# Mutating an antibody Fv against a bacterial general stress protein

The target is a bacterial general stress protein with an FMN-binding split barrel domain: MKDRQTTFDRIRALVRGIQFAMLTTESPGGLRSRPMTTLSTDEDGDLWFFVSLRSDVAMEVSQNPHVNLAYSEPDEKKFVSITGRAMIVLDADRKKALWNPMARAWFGGPEDPDLGLIKVSVREAEYWDGVTNQMVSLFEPAMAGVH

The starting antibody Fv: VH: QVQLPESGPRLVKPSETLSLTCSVSGESISNSNLEWTWIRQHPGKGLEWIGNIFGNGKTNYSPSLKTRLTISIDTSKNQFYLRLNSATAADTAVYYCARSSFEIDPDSPFLLNMAVWGQGTTVTVSS VL: DIVMTQSPLSLPVTPGEPASISCRSSQSVLDSDGNIYLDWYLQKPGQSPQLLIYLASKRFSGVPDRFSGSGSGTYFTLKISRVEAEDVGVYYCMQNLYTDQTFGQGTKVEIK

The two are predicted to dock like this:
Amino acid sequence: MKDRQTTFDRIRALVRGIQFAMLTTESPGGLRSRPMTTLSTDEDGDLWFFVSLRSDVAMEVSQNPHVNLAYSEPDEKKFVSITGRAMIVLDADRKKALWNPMARAWFGGPEDPDLGLIKVSVREAEYWDGVTNQMVSLFEPAMAGVH
Amino acid sequence: QVQLPESGPRLVKPSETLSLTCSVSGESISNSNLEWTWIRQHPGKGLEWIGNIFGNGKTNYSPSLKTRLTISIDTSKNQFYLRLNSATAADTAVYYCARSSFEIDPDSPFLLNMAVWGQGTTVTVSS
Amino acid sequence: DIVMTQSPLSLPVTPGEPASISCRSSQSVLDSDGNIYLDWYLQKPGQSPQLLIYLASKRFSGVPDRFSGSGSGTYFTLKISRVEAEDVGVYYCMQNLYTDQTFGQGTKVEIK
């Protein structure tokens, strides 16, 4: 439990300040990706996004929940790959709790009937380690021989 | 620097349409991180938010004005507009345009500030 | 629809003394990450409003450090540690979380 919470805290720290994740979904024509704004990372490590319920991404997630989230900030050499399972959430209290002013560009408010949420439950997470020049799992111990 | 001069008729007759233009200079109105806003101030009164528009054409309106209000954008002229139908004396005010900016910050990823305002234009609705 | 209520509505001041203005919202303006979408503006006589404080406590660039904002939940305060003659005008709080943004009624600060 403490190790999982520490990993979720590290995911939160790594993606903080990165405006967009590329969310990859499965479609009939193959894998598709689009930019999505991360609303929050909750205490269970789930990642939340607003979505239009009429969008292709909402349909694709409903049909196949397996997704990837890629975060990239090249100037700071930050690269994160998150493998997860997505679901659509319609809970009105959650939509109000996650509301932020940037959503005004797309939705009329937290009560907008087109407004949905995507919750991504993290299964695997990897980040770029500039010392070893490779992607490293966040679910592994931080260093060999430390604790 | 960014400037937002308002322009339009200073006198509008009752029942006619109040029409104003905000001309944006110093940046592109189609920048996706920016929100373009109309605000008014009645004589001797406080500030009242009217509505906004984004570069993608999305609008949001004050509930009290929504049935009479249209805000639109022309990205080729770098301008956005206010139309308020069926004007009455109660619409007499100084009208401001303003710009809000969303910024990314490691501690607060969606910083919002409405830091840029026009000089204001007075519109009188009377016979 | 969030109502913003300021107190006092009129605040006579003596230069060099502190001043304090309160703003109360009818509901929370806090998001889940703890960001507080509460702005403070000053409208000097004959001028357009100017931003002083955003996110309840962040001072906008170029604003003197005698201005400070604080508060949480539904109660917010703007403080001026030492009022100067140039600080006269009407101060407004505004919630900037929801689509229908709302201002307080204003607090007129003037020299006694």

The site centres on target residues Lys96 to Pro110, a stretch of helix and loop, with Arg16 to Gln19 and Thr37 nearby. Numbering runs sequentially along each chain, without an antibody scheme. All structures and binding outcomes here are computer predictions, not measurements. Each variant is built on and compared with the template, the best design so far.

## Heavy N33H/K58V

Heavy Asn33 grazes target Gln19, while heavy Lys58 lies against Ala105, Trp106 and Phe107. Predicted affinity decreases, and no reliable pose emerges. Valine may be too short to replace lysine, though either mutation could be responsible.

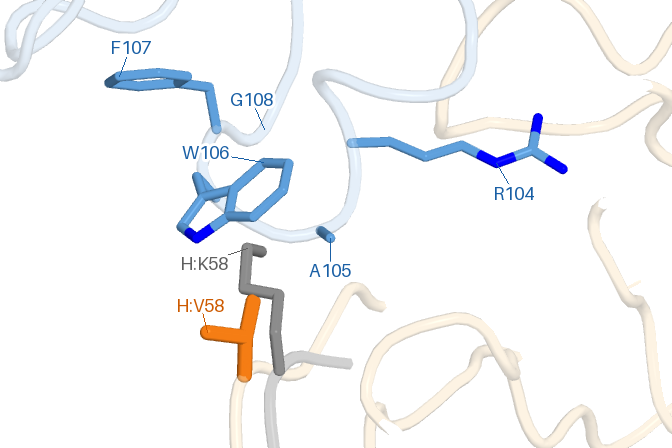
Heavy K58V near target Arg104 to Gly108, with the old side chain gray, the new one orange and target residues blue. In every panel, a dashed line is a polar contact in that particular model; the text follows the consensus of the predictions, so the two can differ.

## Heavy N56L with light L97Y

Heavy Asn56 hydrogen-bonds to the target's Ala105 backbone. Light Leu97 contacts Trp99 and Pro101, with a backbone hydrogen bond to Trp99. The variant ranks worse and its placement is uncertain. Leucine cannot make asparagine's side-chain bond, which may contribute.

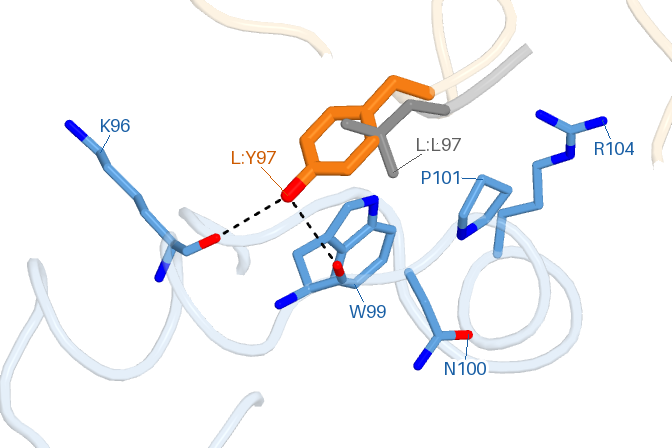
Light L97Y beside target Trp99, Asn100 and Pro101.

## Heavy F54S

Heavy Phe54 rests against target Arg104 and Ala105. Serine is predicted to impair binding, and the model settles on no convincing pose. Removing the ring probably leaves this surface uncovered.

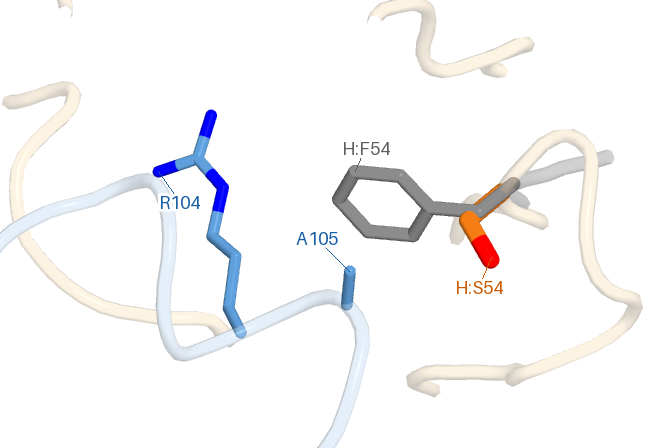
Heavy F54S with target Arg104 and Ala105.

## Heavy E35W/N60W

Both positions engage target Arg104: Glu35 by a salt bridge, Asn60 by a hydrogen bond to its backbone. Predicted affinity decreases sharply, with no dependable pose. Lost charge pairing and crowding by the tryptophans are both plausible causes.

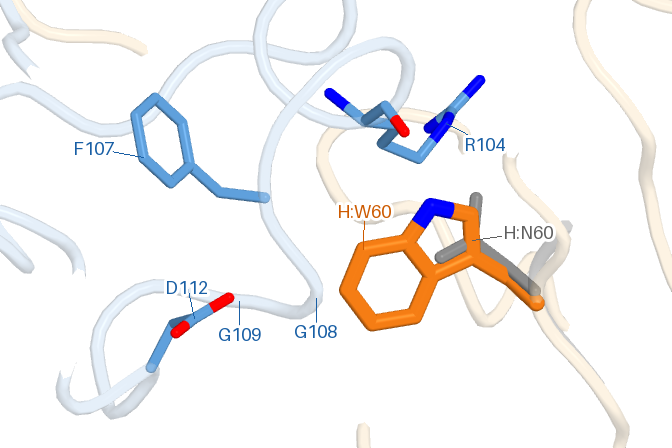
Heavy N60W overlaid on the template's pose, near target Arg104, Phe107 and Gly108.

## Light K58R

Light Lys58, in CDR-L2, has no stable contact with the target. The variant is predicted to bind better and becomes the template. Arginine makes no stable contact either, so the interface does not explain the gain.

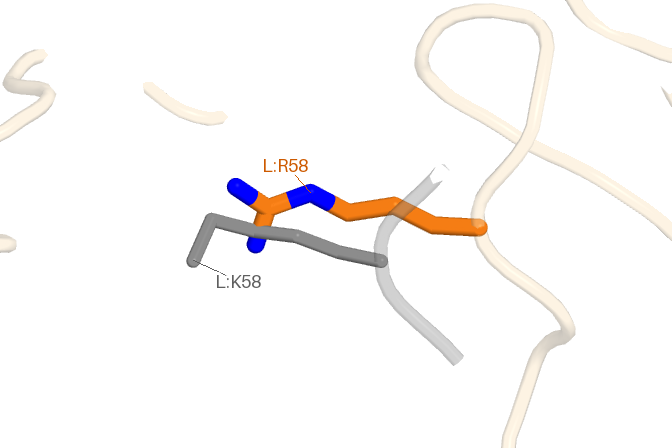
Light K58R, with no target residue close enough to draw.

## Heavy F110W

Heavy Phe110, in CDR-H3, sits against target Thr37, Asn100 and Met102. Predicted affinity is essentially unchanged, so the template stays. Tryptophan trades Asn100 for Gln19, and heavy Pro106 gains a backbone hydrogen bond to Arg16. The gains and the loss may cancel.

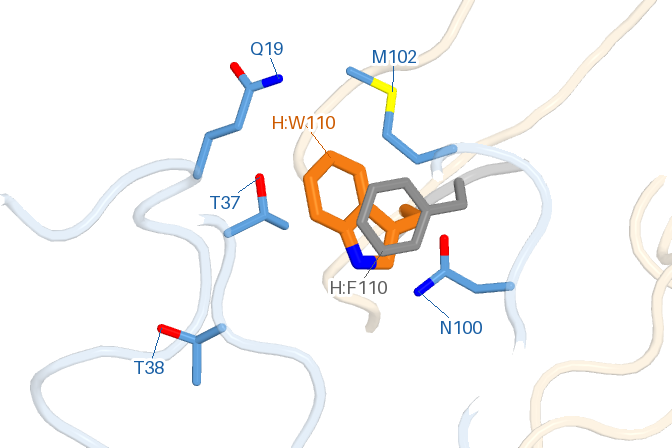
Heavy F110W among target Gln19, Thr37, Asn100 and Met102.

## Heavy N60H/I104W

Heavy Asn60 bonds to the target's Arg104 backbone, and heavy Ile104 only brushes Gln19. The modelled interaction gets stronger, and both mutations are carried forward.

His60 keeps the hydrogen bond and adds packing against Arg104. Trp104 spreads across target Gly17, Ile18 and Gln19, and heavy Pro106 meets Gly17, although light Gln27 loses its bond to Lys96. Broader coverage probably helps, but the two mutations' shares cannot be separated.

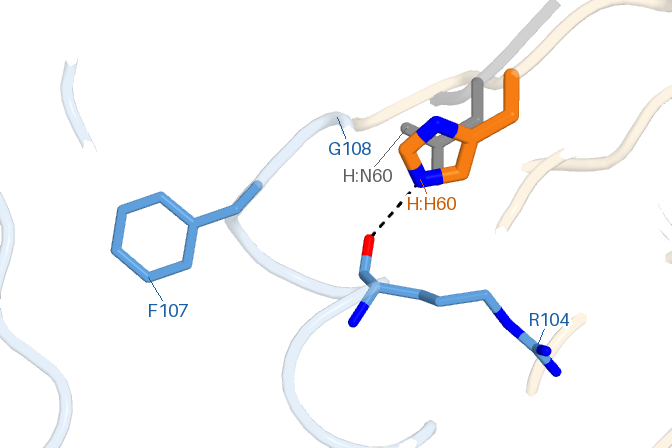
Heavy N60H beside target Arg104, Phe107 and Gly108.

## Heavy F54L

This mutation puts leucine where heavy Phe54 covers target Arg104 and Ala105. Predicted affinity decreases. Leucine retains only Ala105, and among other shifts, heavy Asp107 loses its salt bridge to Arg16. Hydrophobicity alone seems insufficient: a flat ring may be needed to reach the arginine.

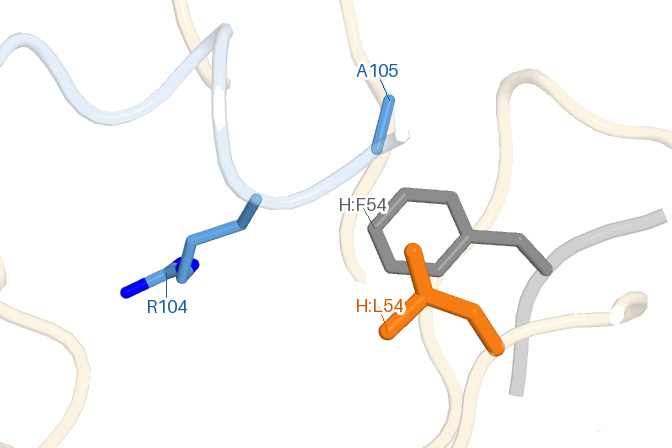
Heavy F54L next to target Arg104 and Ala105.

## Heavy F54V with light L97Y

In the template, heavy Phe54 touches target Arg104 and Ala105, and light Leu97 touches Trp99, Asn100 and Pro101. The variant is predicted to bind worse.

Tyr97 adds a hydrogen bond to the Trp99 backbone but leaves Asn100, and heavy Trp104 slips off Gly17 and Ile18. Val54 misses Arg104, as leucine did. That fits a preference for the ring, although tyrosine's own effect remains unknown.

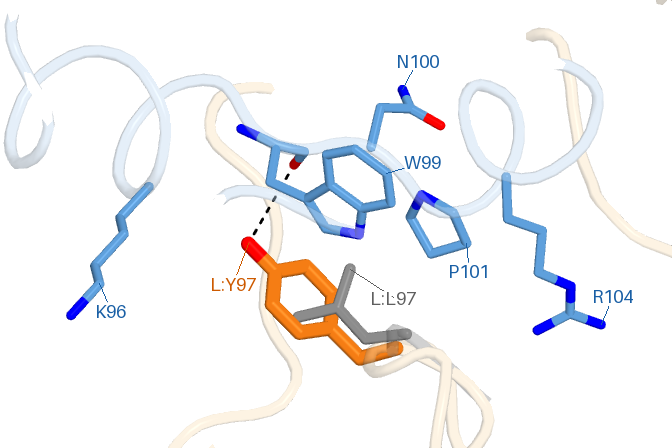
Light L97Y near target Lys96, Trp99, Pro101 and Arg104.

## Light Y98Q/T99Q

Light Tyr98 lies against target Trp99 and Pro110, and its backbone bonds to Arg104. Light Thr99 contacts Arg104 and hydrogen-bonds to the Gly108 backbone. The modelled interaction gets weaker. Both glutamines merely skim the target, suggesting that flexible amides replace neither the aromatic face nor the closely placed hydroxyl.

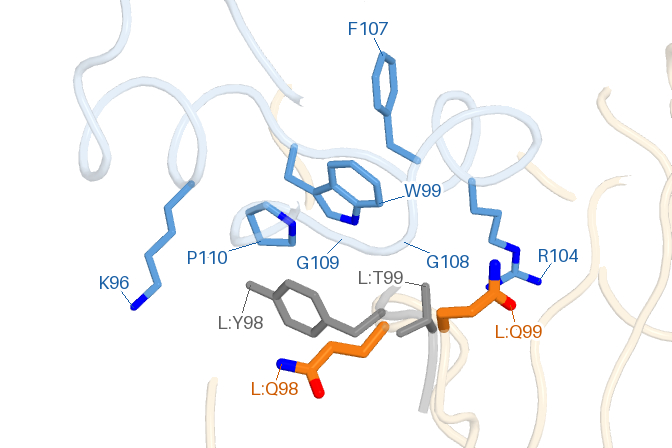
Light Y98Q/T99Q with target Trp99, Arg104, Gly108 and Pro110.

## Heavy K58H/F102Q

Heavy Lys58 meets target Ala105 and Phe107, while heavy Phe102 covers Pro101 and Met102. Together the mutations are predicted to impair binding. His58 exchanges Phe107 for Trp106, and Gln102 keeps only Met102. A polar amide probably suits this nonpolar patch poorly, though histidine may share the cost.

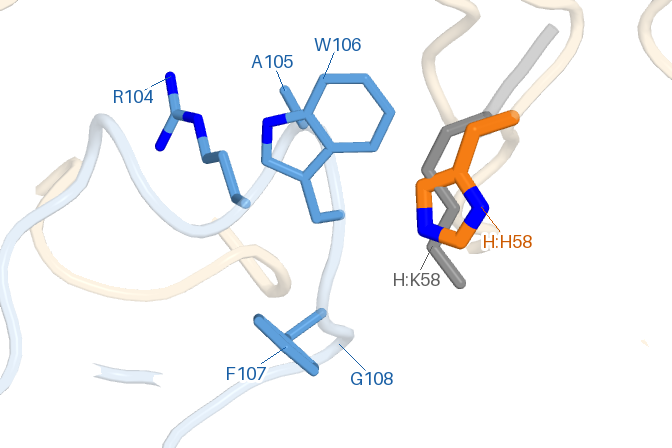
Heavy K58H beside target Ala105, Trp106 and Phe107.

## Heavy E35Y/F110T

Heavy Glu35 pairs with the charge of target Arg104, and heavy Phe110 contacts Thr37, Asn100 and Met102. This variant ranks worse. Tyr35 offers Arg104 only a neutral hydrogen bond, Thr110 reaches only Met102, and heavy His60 stops packing against Arg104. Lost charge and lost bulk could each matter.

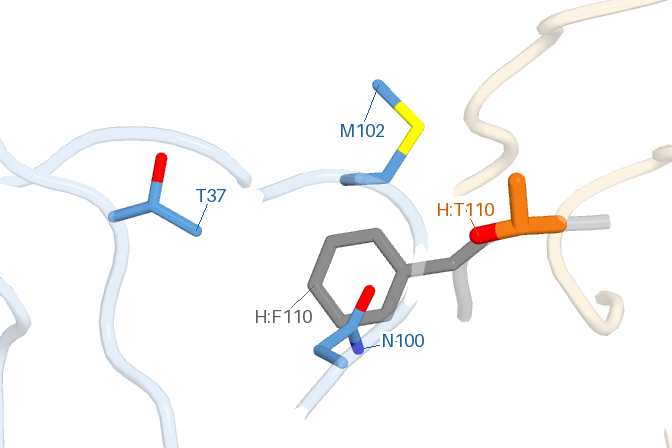
Heavy F110T with target Thr37, Asn100 and Met102.

## Heavy F110W/L112V

Heavy Phe110 touches target Thr37, Asn100 and Met102, and nearby heavy Leu112 touches Pro101. Predicted affinity increases, making this the template.

Trp110 now spans Asn100, Pro101 and Met102, Val112 stays on Pro101, and light Gln27 regains its bond to Lys96. The smaller valine may leave room for tryptophan to settle. F110W alone was neutral, but on a template lacking heavy N60H/I104W, so valine cannot be given the credit.

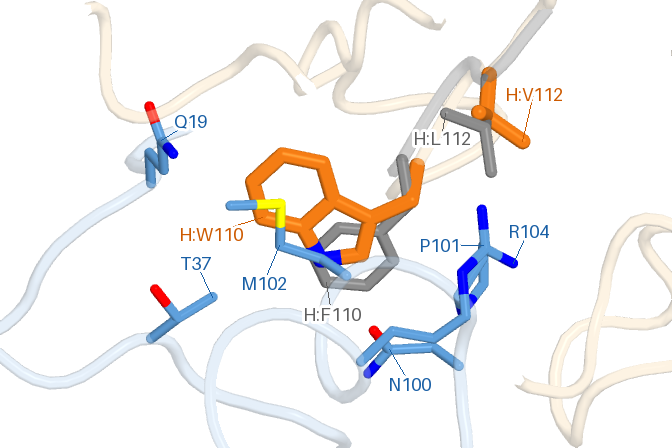
Heavy F110W/L112V around target Asn100, Pro101 and Met102.

## Heavy D105E

Heavy Asp105, in CDR-H3, makes no lasting target contact. Lengthening it by one carbon is predicted to impair binding severely. Glutamate also stays clear of the target, yet heavy Trp110 loses Asn100, Pro101 and Met102, while Pro106 gains a backbone bond to Gly17. Aspartate may therefore help hold the loop's shape.

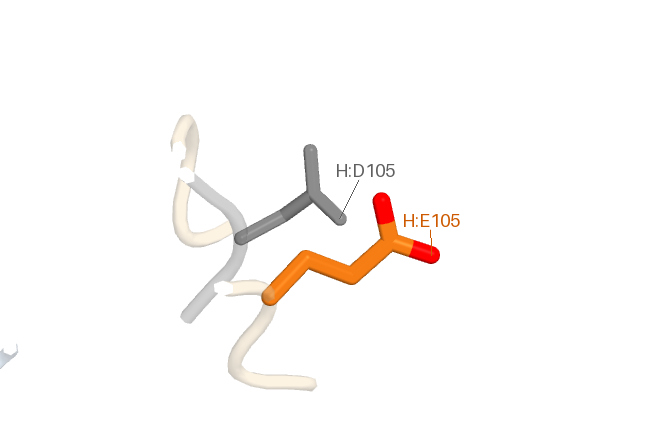
Heavy D105E, with no target residue within drawing range.

## Heavy P106R/W110V

Heavy Pro106 lightly touches target Arg16 and Gly17, while heavy Trp110 covers Asn100 to Met102. The modelled interaction gets much weaker. Arg106 only grazes Gly17, Val110 makes no stable contact, and heavy Val112 leaves Pro101. Losing the large ring, proline's rigidity or both may unseat the loop.

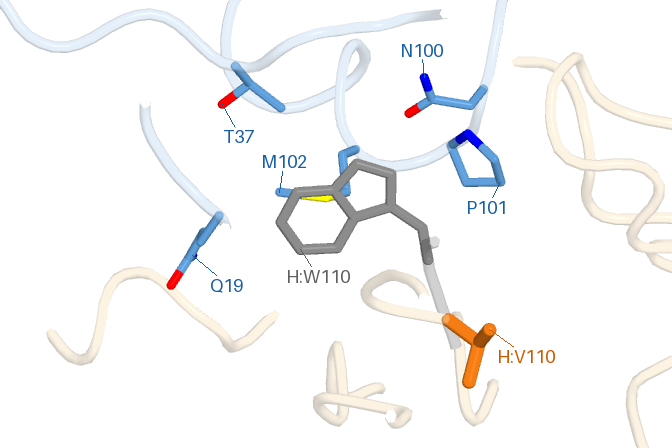
Heavy W110V near target Asn100, Pro101 and Met102.

## The resulting design

The best design carries heavy N60H/I104W/F110W/L112V and light K58R. It ranks far better than the start, with a confidently predicted interface.

Its sequence: VH: QVQLPESGPRLVKPSETLSLTCSVSGESISNSNLEWTWIRQHPGKGLEWIGNIFGNGKTHYSPSLKTRLTISIDTSKNQFYLRLNSATAADTAVYYCARSSFEWDPDSPWLVNMAVWGQGTTVTVSS VL: DIVMTQSPLSLPVTPGEPASISCRSSQSVLDSDGNIYLDWYLQKPGQSPQLLIYLASRRFSGVPDRFSGSGSGTYFTLKISRVEAEDVGVYYCMQNLYTDQTFGQGTKVEIK

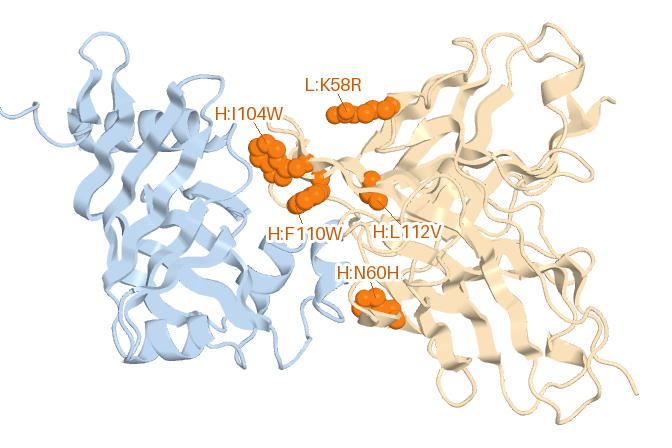
The final complex, with the target pale blue, the binder pale orange and side chains that differ from the start as orange spheres.

## What the predictions favor

Target Arg104 is the hub. The predictions favor an acid at heavy 35 to pair with it, an aromatic ring at heavy 54, and histidine at heavy 60 to bond to its backbone. Light Asn96 to Thr99 add hydrogen bonds and packing, with Tyr98 covering target Trp99 and Pro110. Heavy Asn56 and Lys58 hold the Ala105 to Phe107 edge.

CDR-H3 does best with aromatics: Phe102 and Trp110, beside a compact Val112, over target Pro101 and Met102, and Trp104 along Gly17 to Gln19. Heavy Asp107 pairs with target Arg16. Light Arg58 is favored for no visible reason.

The predictions argue against shrinking these aromatics, replacing heavy Glu35 or installing paired tryptophans around Arg104, though much of that evidence comes from combined mutations. They also favor keeping heavy Asp105, where even a conservative change outside the contact surface is predicted to be very costly.